# Mutating a minibinder against an RNA polymerase sigma subunit

The target is an RNA polymerase sigma subunit from Planctomycetota, possibly just one domain of it. Sigma subunits direct bacterial RNA polymerase to promoters.

The site is mostly helical and offers a hydrophobic surface, with arginines and other charged residues nearby. The binder, 89 residues long, meets it chiefly through its second helix.

Target sequence: MPAPDELERLRERLMVLGAQQGNREAFSWLIDLYDRRLLYFVRRILGENDAALDVVQSVWLHVHRKLGKLKSPDAFRVWLYRIAHDQAVTELRRKSTRAAFADDADTSQVEDDANVDSSAFDNAELVHVALRDLSVDHRRVLTLRFLEDMSIEEIAEVIGQGSGTVKSRLHYAKLALRRRIEELTDE

Starting binder: MSLSELLKEALKELKQMVEDAKKGDGDDDDDIDEYEFDFFLFLKFFLLDDDDDDDDDDDEEFKEVRKEFKRKQKYIKEAMREIYRRRRR

A model of the two together, with the target as the first chain:
């Protein structure tokens, strides 16, 4: 009897195969499985902006058109995240160009977390702040490694960087996260 | 608060989240939010990052809590999967 992780991988593989053959329920199942995870990942690249929903929607349109050309269903997750990464980076670059042309009066207030009313050491808030304070490069590799359980080689494929670069970024991202958590807990 | 205390509280919080997910079928805001994904990343960070480590700056209580945390690795993974499943819609 296969382990629960193996059963989930088998089910996903079957849904990818079904979706490749036009099964709409299989495709919808894949959306349900990944949509919120993709939104989270895209937000780690775009930061605090509201284009992330449009990017994820564009990702699914692209996937719908190209899924039939994916040669191995086992590559679906890495392939999906590569598409999401590339579209998020394109949007980040587009926003940087548009911001360069923006007028001086265009000020957006970044709403700080006002939910911390009497708890300076709320665990969820502490973790959120620690992750927010990291660079985009650090956040994306941490997300892929720890939330998505990707290997160094898979992350390298997603972000289009060499495995050595990914290994180094992941090392420093882990150090940065741990140090930030320790700083916040020592206060 | 020490790192070992943080890890102990994280396990209690995860247990509560599972119980809440089993009860909450009428919540209007049923999306997993950024804080919950941040928390899941944090849990996995400590579970995966302690492979092969000779970390001498940990006290004996922290080592015991981390050992307990790793012993519950299967439960932690299934708990996160259950929360994802109930919040998928």
């Amino acid at each position: 009897m296969p382990a629960p992780d193996e059963l989930e991988r088998l089910r996903e593989r079957l849904m990818v195969l079904g979706a490749q053959q036009g099964n709409r329920e299989a495709f919808s199942w894949l959306i349900d499985l990944y949509d919120r995870r993709l939104l989270y990942f895209v937000r780690r690249i775009l930061g605090e902006n509201d284009a992330a929903l449009d990017v994820v929607q564009s990702v699914w349109l692209h996937v719908h058109r190209k899924l039939g050309k994916l040669k191995s269903p086992d590559a679906f997750r890495v392939w999906l995240y590569r598409i999401a990464h590339d579209q998020a980076v394109t949007e980040l670059r587009r926003k940087s160009t548009r911001a360069a042309f923006a007028d001086d009066a265009d000020t957006s207030q970044v709403e700080d977390d006002a939910n911390v009313d009497s708890s300076a050491f709320d665990n969820a808030e502490l973790v959120h702040v620690a992750l927010r304070d990291l660079s985009v490069d650090h956040r994306r590799v941490l997300t892929l490694r720890f939330l998505e359980d990707m290997s160094i080689e898979e992350i390298a494929e997603v972000i289009g960087q060499g495995s050595g670069t990914v290994k180094s970024r992941l090392h420093y991202a882990k150090l940065a996260l741990r140090r930030r958590i320790e700083e916040l807990t020592d206060e | 608060m020490s790192l070992s205390e943080l890890l102990k509280e994280a396990l209690k919080e995860l247990k509560q989240m599972v119980e809440d997910a089993k009860k909450g079928d009428g919540d209007d805001d049923d999306d997993i939010d950024e804080y919950e994904f941040d928390f899941f990343l944090f849990l996995k960070f400590f579970l995966l990052d302690d492979d092969d480590d000779d970390d001498d700056d940990d006290d004996e209580e922290f080592k015991e809590v981390r050992k307990e945390f790793k012993r519950k690795q299967k439960y932690i993974k299934e708990a996160m999967r259950e929360i994802y499943r109930r919040r998928r819609r």

All structures and outcomes here are predictions, and none rests on a binding measurement. Each mutant is made from the best design so far and compared with it; mutations are always in the binder.

## 1. Leu3 to Ile and Lys44 to Glu

With Leu3 changed to Ile and Lys44 to Glu, predicted affinity falls sharply, and the mutant cannot be placed reliably on the target. Leu3, in helix 1, only grazes the target. Lys44, in helix 2, lies against target Phe146 and forms a salt bridge with target Asp149. Glutamate would turn that attraction into repulsion, making it the likelier cause, though the mutations are not tested separately.

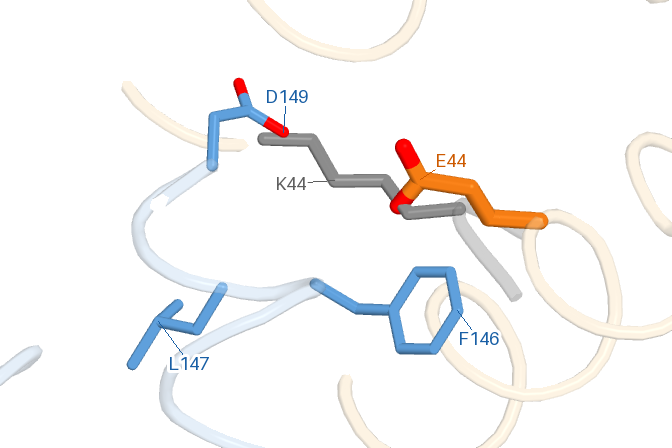
Lys44 to Glu near target Phe146, Leu147 and Asp149, with the old side chain gray, the new one orange and target residues blue. In every panel, a dashed line is a polar contact in that particular model; the text counts only contacts that most of the models share.

## 2. Leu41 to Pro

Changing Leu41 to Pro gives a mutant that is far inferior by the score, with no dependable binding pose. From helix 2, the leucine nestles against target Leu142, Thr143 and Phe146. Proline has less reach and lacks the backbone NH that a helix needs for hydrogen bonding, so it probably disrupts both the packing and the helix.

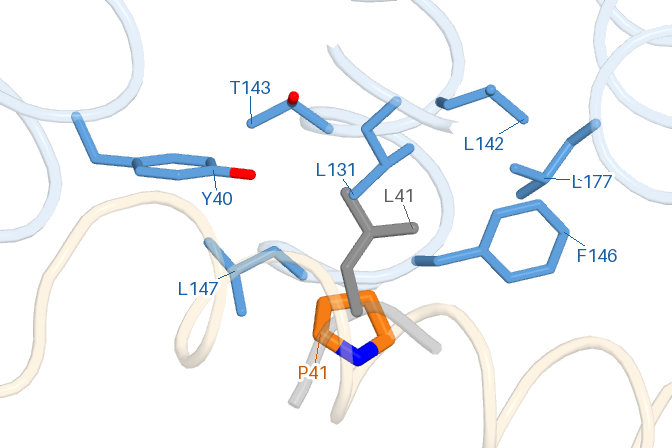
Leu41 to Pro, laid onto the earlier design's pose, near target Leu142, Thr143 and Phe146.

## 3. Met1 to Ala and Leu41 to Gln

When Met1 becomes Ala and Leu41 becomes Gln, predicted affinity drops steeply, and the model settles on no convincing complex. Met1, at the binder's tip, merely brushes target Asn123, Leu126 and Thr185. Glutamine suits a helix, but here it would put a polar amide on a largely hydrophobic patch. That suggests the leucine's nonpolar character matters, although a contribution from Ala1 cannot be excluded.

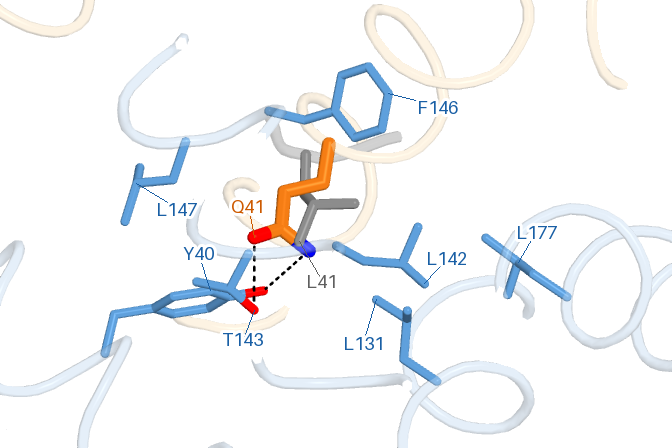
Leu41 to Gln beside target Leu131, Leu142, Thr143 and Phe146.

## 4. Glu34 to Lys

Replacing Glu34 with Lys lowers predicted affinity. In helix 2, the glutamate forms a salt bridge with target Arg44. The lysine instead pairs with target Glu48 and rests on target His128. New contacts appear elsewhere, including a bridge from binder Asp33 to target Arg36, yet they do not rescue the mutant. A positive charge probably sits poorly so near the target's arginines.

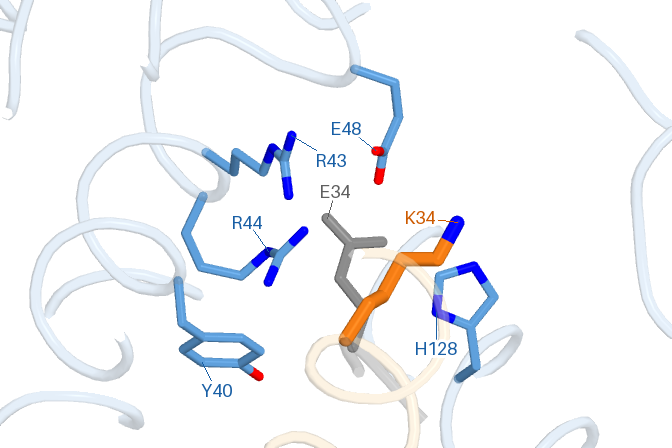
Glu34 to Lys among target Tyr40, Arg43, Arg44, Glu48 and His128.

## 5. Arg81 to His

Mutating Arg81 to His leaves predicted affinity essentially unchanged. The arginine reaches from helix 3 to make a salt bridge with target Glu8, which the shorter, mostly neutral histidine hardly reaches. Meanwhile, binder Tyr84 gains contact with target Arg37. The bridge may be worth little, or its loss may be offset. The starting binder remains the best design so far.

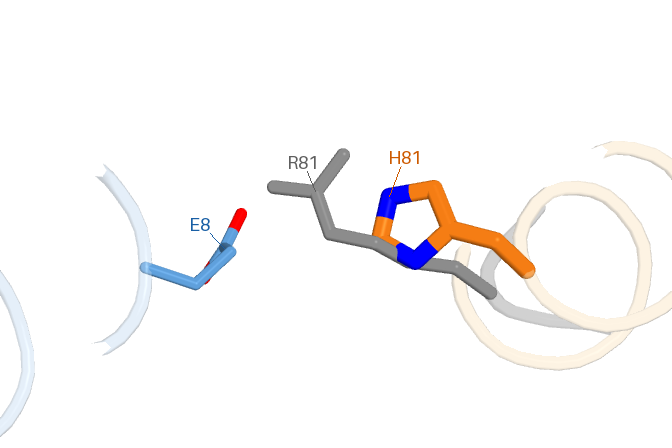
Arg81 to His near target Glu8.

## 6. Phe45 to Ala

With Phe45 changed to Ala, predicted affinity rises. The phenylalanine, in helix 2, contacts target Phe146, Lys174 and Leu177; alanine keeps only the first. Binder Leu41 also loses touch with target Phe146.

Helix 1, however, gains contacts: binder Leu3 meets target Arg178, binder Leu6 meets target Ile181, and binder Glu13 forms a hydrogen bond to target Asn123. Removing the ring may let the binder seat better as a whole. Ala45 is carried forward.

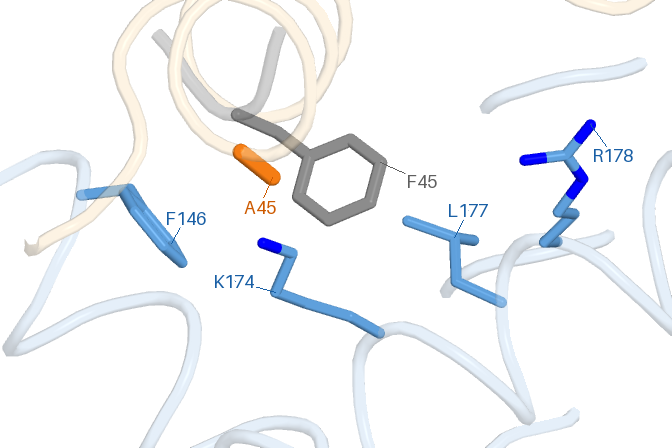
Phe45 to Ala beside target Phe146, Lys174, Leu177 and Arg178.

## 7. Leu6 to Phe

The Leu6 to Phe mutant is inferior by the score. In helix 1, the leucine touches target Asn123 and Ile181, and the ring adds target Leu126, Val127 and Thr185. Contacts also change farther away: binder Lys77 switches its salt bridge from target Asp149 to Asp5, while binder Phe37 and Tyr84 lose contact with target Arg37 and Arg36, respectively. These changes may outweigh the local gain, but the contacts give no clear explanation. Leu6 stays.

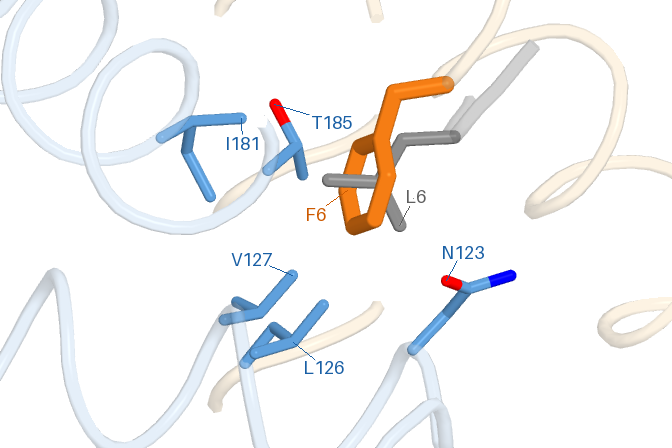
Leu6 to Phe among target Asn123, Leu126, Val127, Ile181 and Thr185.

## 8. Phe40 to Tyr and Leu41 to Lys

Predicted affinity falls a long way when Phe40 becomes Tyr and Leu41 becomes Lys, and the binder's placement becomes uncertain. Both sit in helix 2, where Phe40 leans on target Leu147 and Leu41 now contacts target Tyr40, Leu142, Thr143 and Leu147. Burying a charge there would be costly. The tyrosine may contribute, but the similar results with proline and glutamine point to the loss of Leu41.

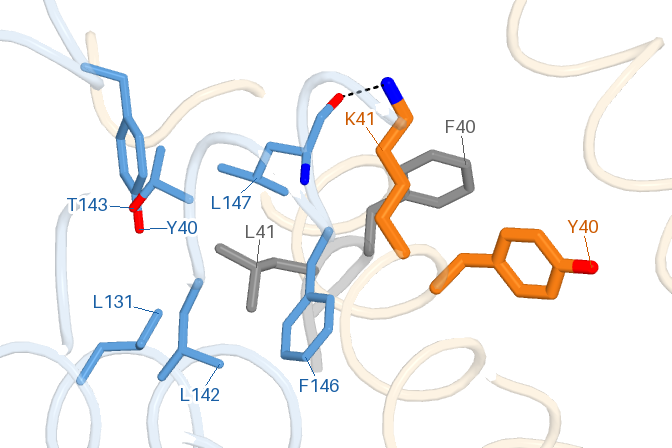
Phe40 to Tyr and Leu41 to Lys near target Tyr40, Leu142, Thr143 and Leu147.

## 9. Phe40 to Leu and Ala45 to Phe

Changing Phe40 to Leu and Ala45 back to Phe makes the design inferior by the score. Binder Leu40 only skims target Leu147, while the restored ring regains target Lys174 and Leu177. The pose shifts, and the helix 1 contacts that arrived with Ala45 disappear. This fits the idea that bulk at position 45 hinders seating, though looser packing at position 40 could share the blame.

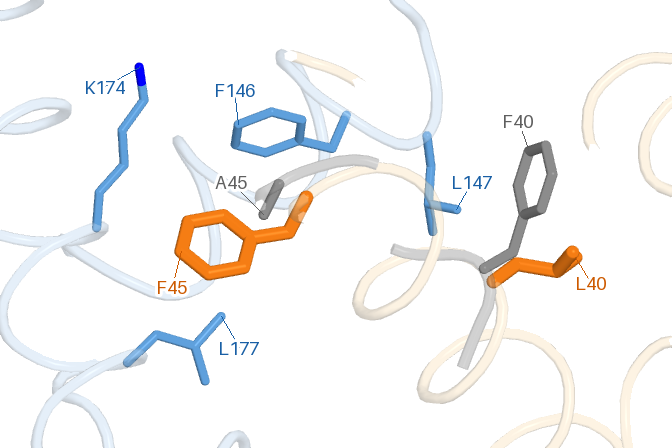
Phe40 to Leu and Ala45 to Phe beside target Phe146, Leu147, Lys174 and Leu177.

## 10. Glu34 to Asp

Shortening Glu34 to Asp makes no appreciable difference to predicted affinity. In the best design so far, the glutamate pairs with target Arg43 and Arg44 and touches target Tyr40 and His128. Aspartate pairs with target Arg36 and Arg43 and retains the Tyr40 contact. Given the earlier lysine result, charge appears to matter more than length, perhaps because several arginines are within reach. Glu34 is retained.

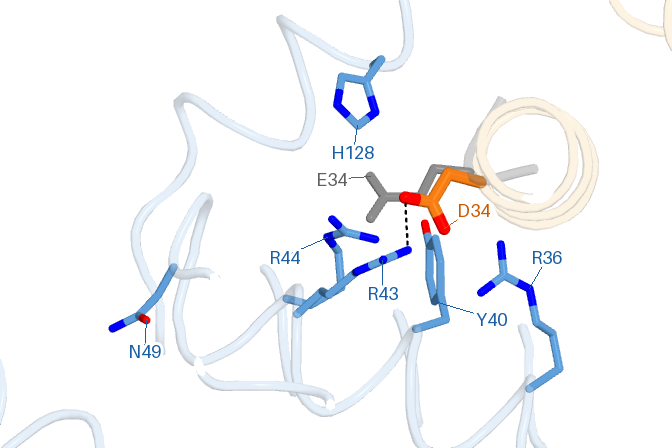
Glu34 to Asp among target Arg36, Tyr40, Arg43, Arg44 and His128.

## 11. Phe37 to Ser and Arg88 to Lys

With Phe37 changed to Ser and Arg88 to Lys, predicted affinity holds steady. The helix 2 ring covers target Arg36, Arg37, Tyr40 and Leu147, whereas serine touches only Tyr40. In the binder's tail, Arg88 bridges to target Asp32 and Asp35, and lysine keeps only Asp32. The contacts do not explain why these losses cost so little. Neither mutation is kept.

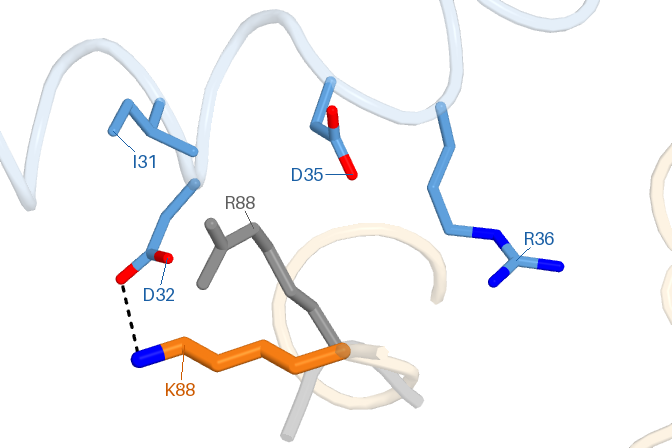
Arg88 to Lys near target Asp32, Asp35 and Arg36.

## 12. Leu3 to Phe and Phe39 to Leu

The mutant combining Leu3 to Phe with Phe39 to Leu is superior by the score. Phe3, like the leucine before it, rests on target Arg178. In helix 2, Leu39 keeps the old ring's contacts with target Ala124 and Val127 but releases Asn123. Binder Glu13 gains hydrogen bonds to the backbone of target Asn123 and Ala124, and binder Leu6 moves from target Ile181 to Leu126.

The smaller Leu39 may make room for those hydrogen bonds, while Phe3 offers the arginine a broader face. Neither can be credited alone, and both are carried forward.

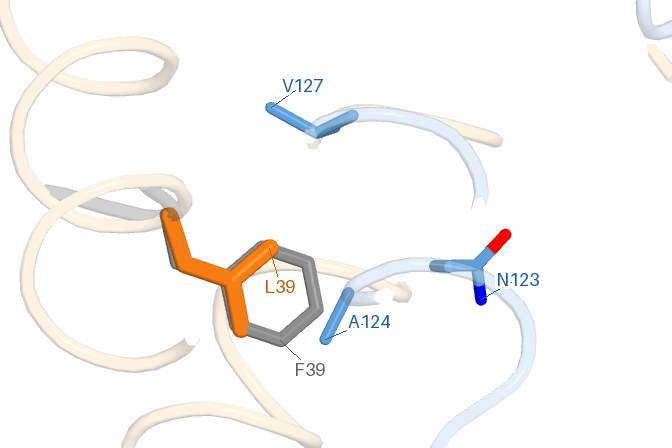
Phe39 to Leu beside target Asn123, Ala124 and Val127.

## 13. Glu13 to Gln

Swapping Glu13 for Gln has little effect on predicted affinity. From helix 1, both residues form hydrogen bonds to the backbone of target Asn123 and Ala124. Glutamine gives up the additional bond to target Asn123 and the contact with target Phe121, and binder Asp30 loses its bridge to target Arg36. Backbone hydrogen bonding may count for more here than charge. The design keeps Glu13.

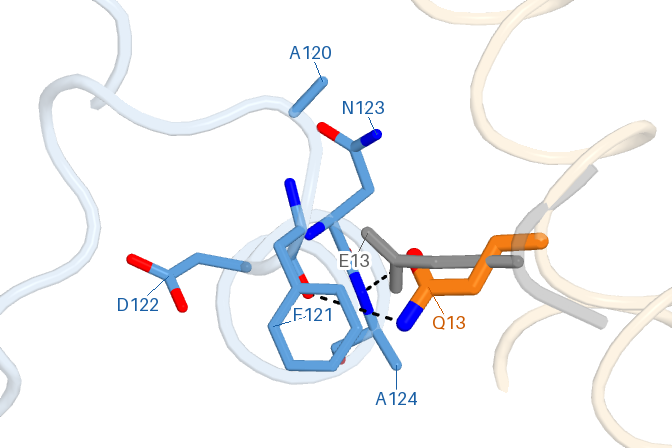
Glu13 to Gln alongside target Phe121, Asn123 and Ala124.

## 14. Asp25 to Lys and Glu34 to Asp

Mutating Asp25 to Lys and Glu34 to Asp yields a design that is about level by the score. Position 25 lies in a loop and makes no lasting target contact with either side chain. Asp34 preserves the bridges to target Arg43 and Arg44 and adds target Arg36, which binder Asp30 relinquishes. The acidic residues seem able to trade partners at little cost. The best design so far stands.

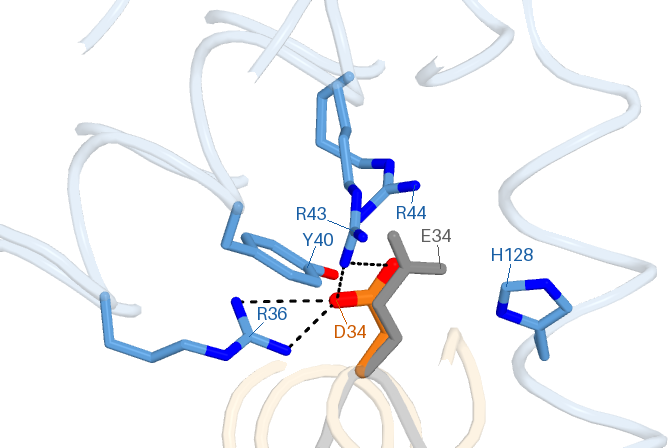
Glu34 to Asp near target Arg36, Tyr40, Arg43 and Arg44.

## 15. Asp56 to Leu

When Asp56 becomes Leu, predicted affinity barely moves. The aspartate, in the binder's acidic loop, has no stable target partner, whereas leucine lies against target Arg178. Binder Asp51 and Asp55 also gain bridges to target Lys174 and Arg178, respectively. Ordering a flexible loop carries an entropic cost, which may cancel such gains. The mutation is not adopted.

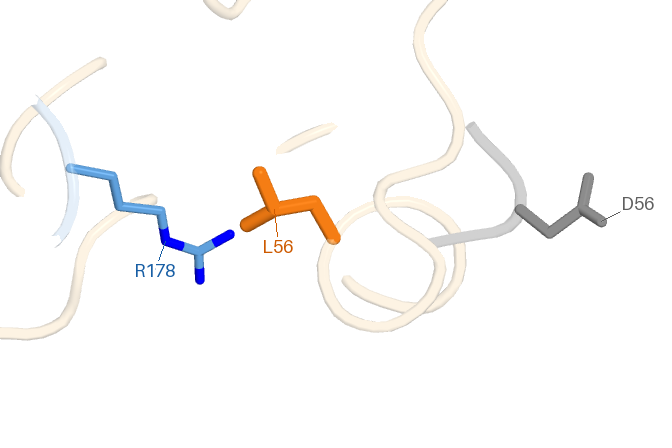
Asp56 to Leu near target Arg178, with the old binder laid onto the new pose.

## 16. Leu6 to Phe

Leu6 to Phe, now in the design carrying Phe3 and Leu39, leaves predicted affinity about the same. The ring keeps the leucine's contacts with target Asn123 and Leu126 and adds target Val127, Ile181 and Thr185. The distant losses seen in mutant 7 do not recur, so the cost of this ring seems to depend on the surrounding residues. Its extra packing brings no benefit in either design, and Leu6 remains.

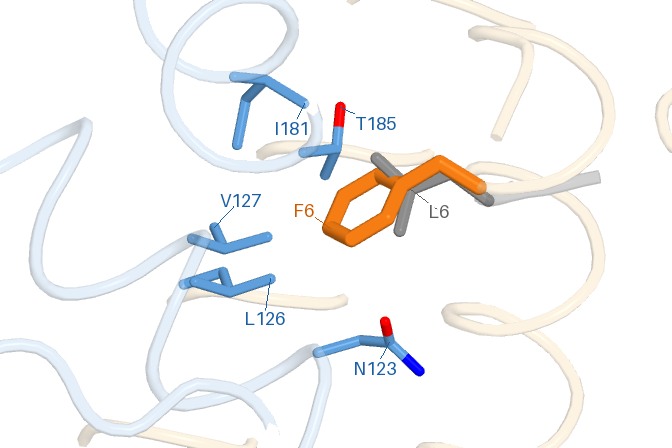
Leu6 to Phe beside target Asn123, Leu126, Val127, Ile181 and Thr185.

## 17. Lys67 to Arg

Exchanging Lys67 for Arg is neutral by the score. Neither side chain makes a persistent target contact from this part of helix 3, and the charge is conserved, so the interface probably feels little difference. Lys67 is kept.

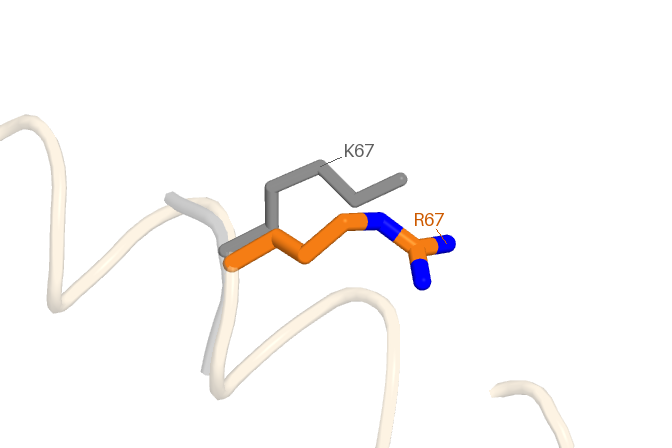
Lys67 to Arg, with no target residue close enough to draw.

## What this target wants from a binder

The best design overall is mutant 12, carrying Leu3 to Phe, Phe39 to Leu and Phe45 to Ala. Its predicted affinity is far above that of the starting binder, and its interface is modelled with confidence.

Final binder: MSFSELLKEALKELKQMVEDAKKGDGDDDDDIDEYEFDLFLFLKAFLLDDDDDDDDDDDEEFKEVRKEFKRKQKYIKEAMREIYRRRRR

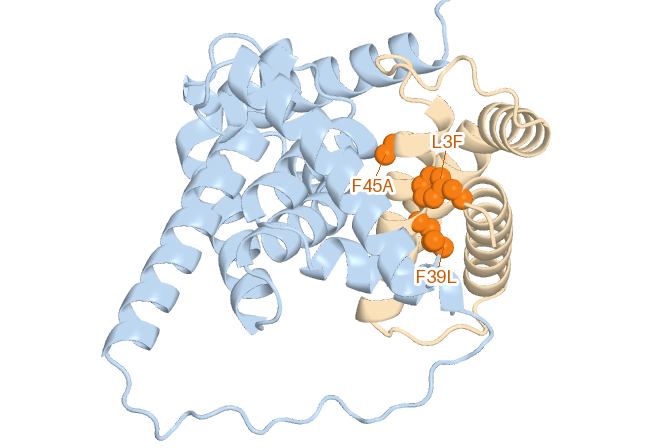
The final complex, with the target pale blue, the binder pale orange and side chains that differ from the start shown as orange spheres.

The predictions favor a hydrophobic face on helix 2, centered on binder Leu41 against target Leu142, Thr143 and Leu147. Binder Phe40, Phe42 and Phe46 extend that face, though none is mutated alone. Position 45 does better with a small side chain beside target Phe146. Leucine at position 39, against target Ala124 and Val127, is favored together with phenylalanine at position 3, against target Arg178.

Around this core, the predictions favor an acid at binder position 34 facing the target's arginines, and probably a positive residue at position 44 facing target Asp149. Either glutamate or glutamine at position 13 can bond to the target backbone. Binder Tyr35 and Asp38 also engage target His128, but their importance is untested.

The changes to avoid are proline at position 41, probably polar or charged residues there too, a bulky ring at position 45, and charge reversal at position 34 or, less certainly, 44. Extra contacts from a larger residue at position 6 or from the acidic loop bring no predicted gain.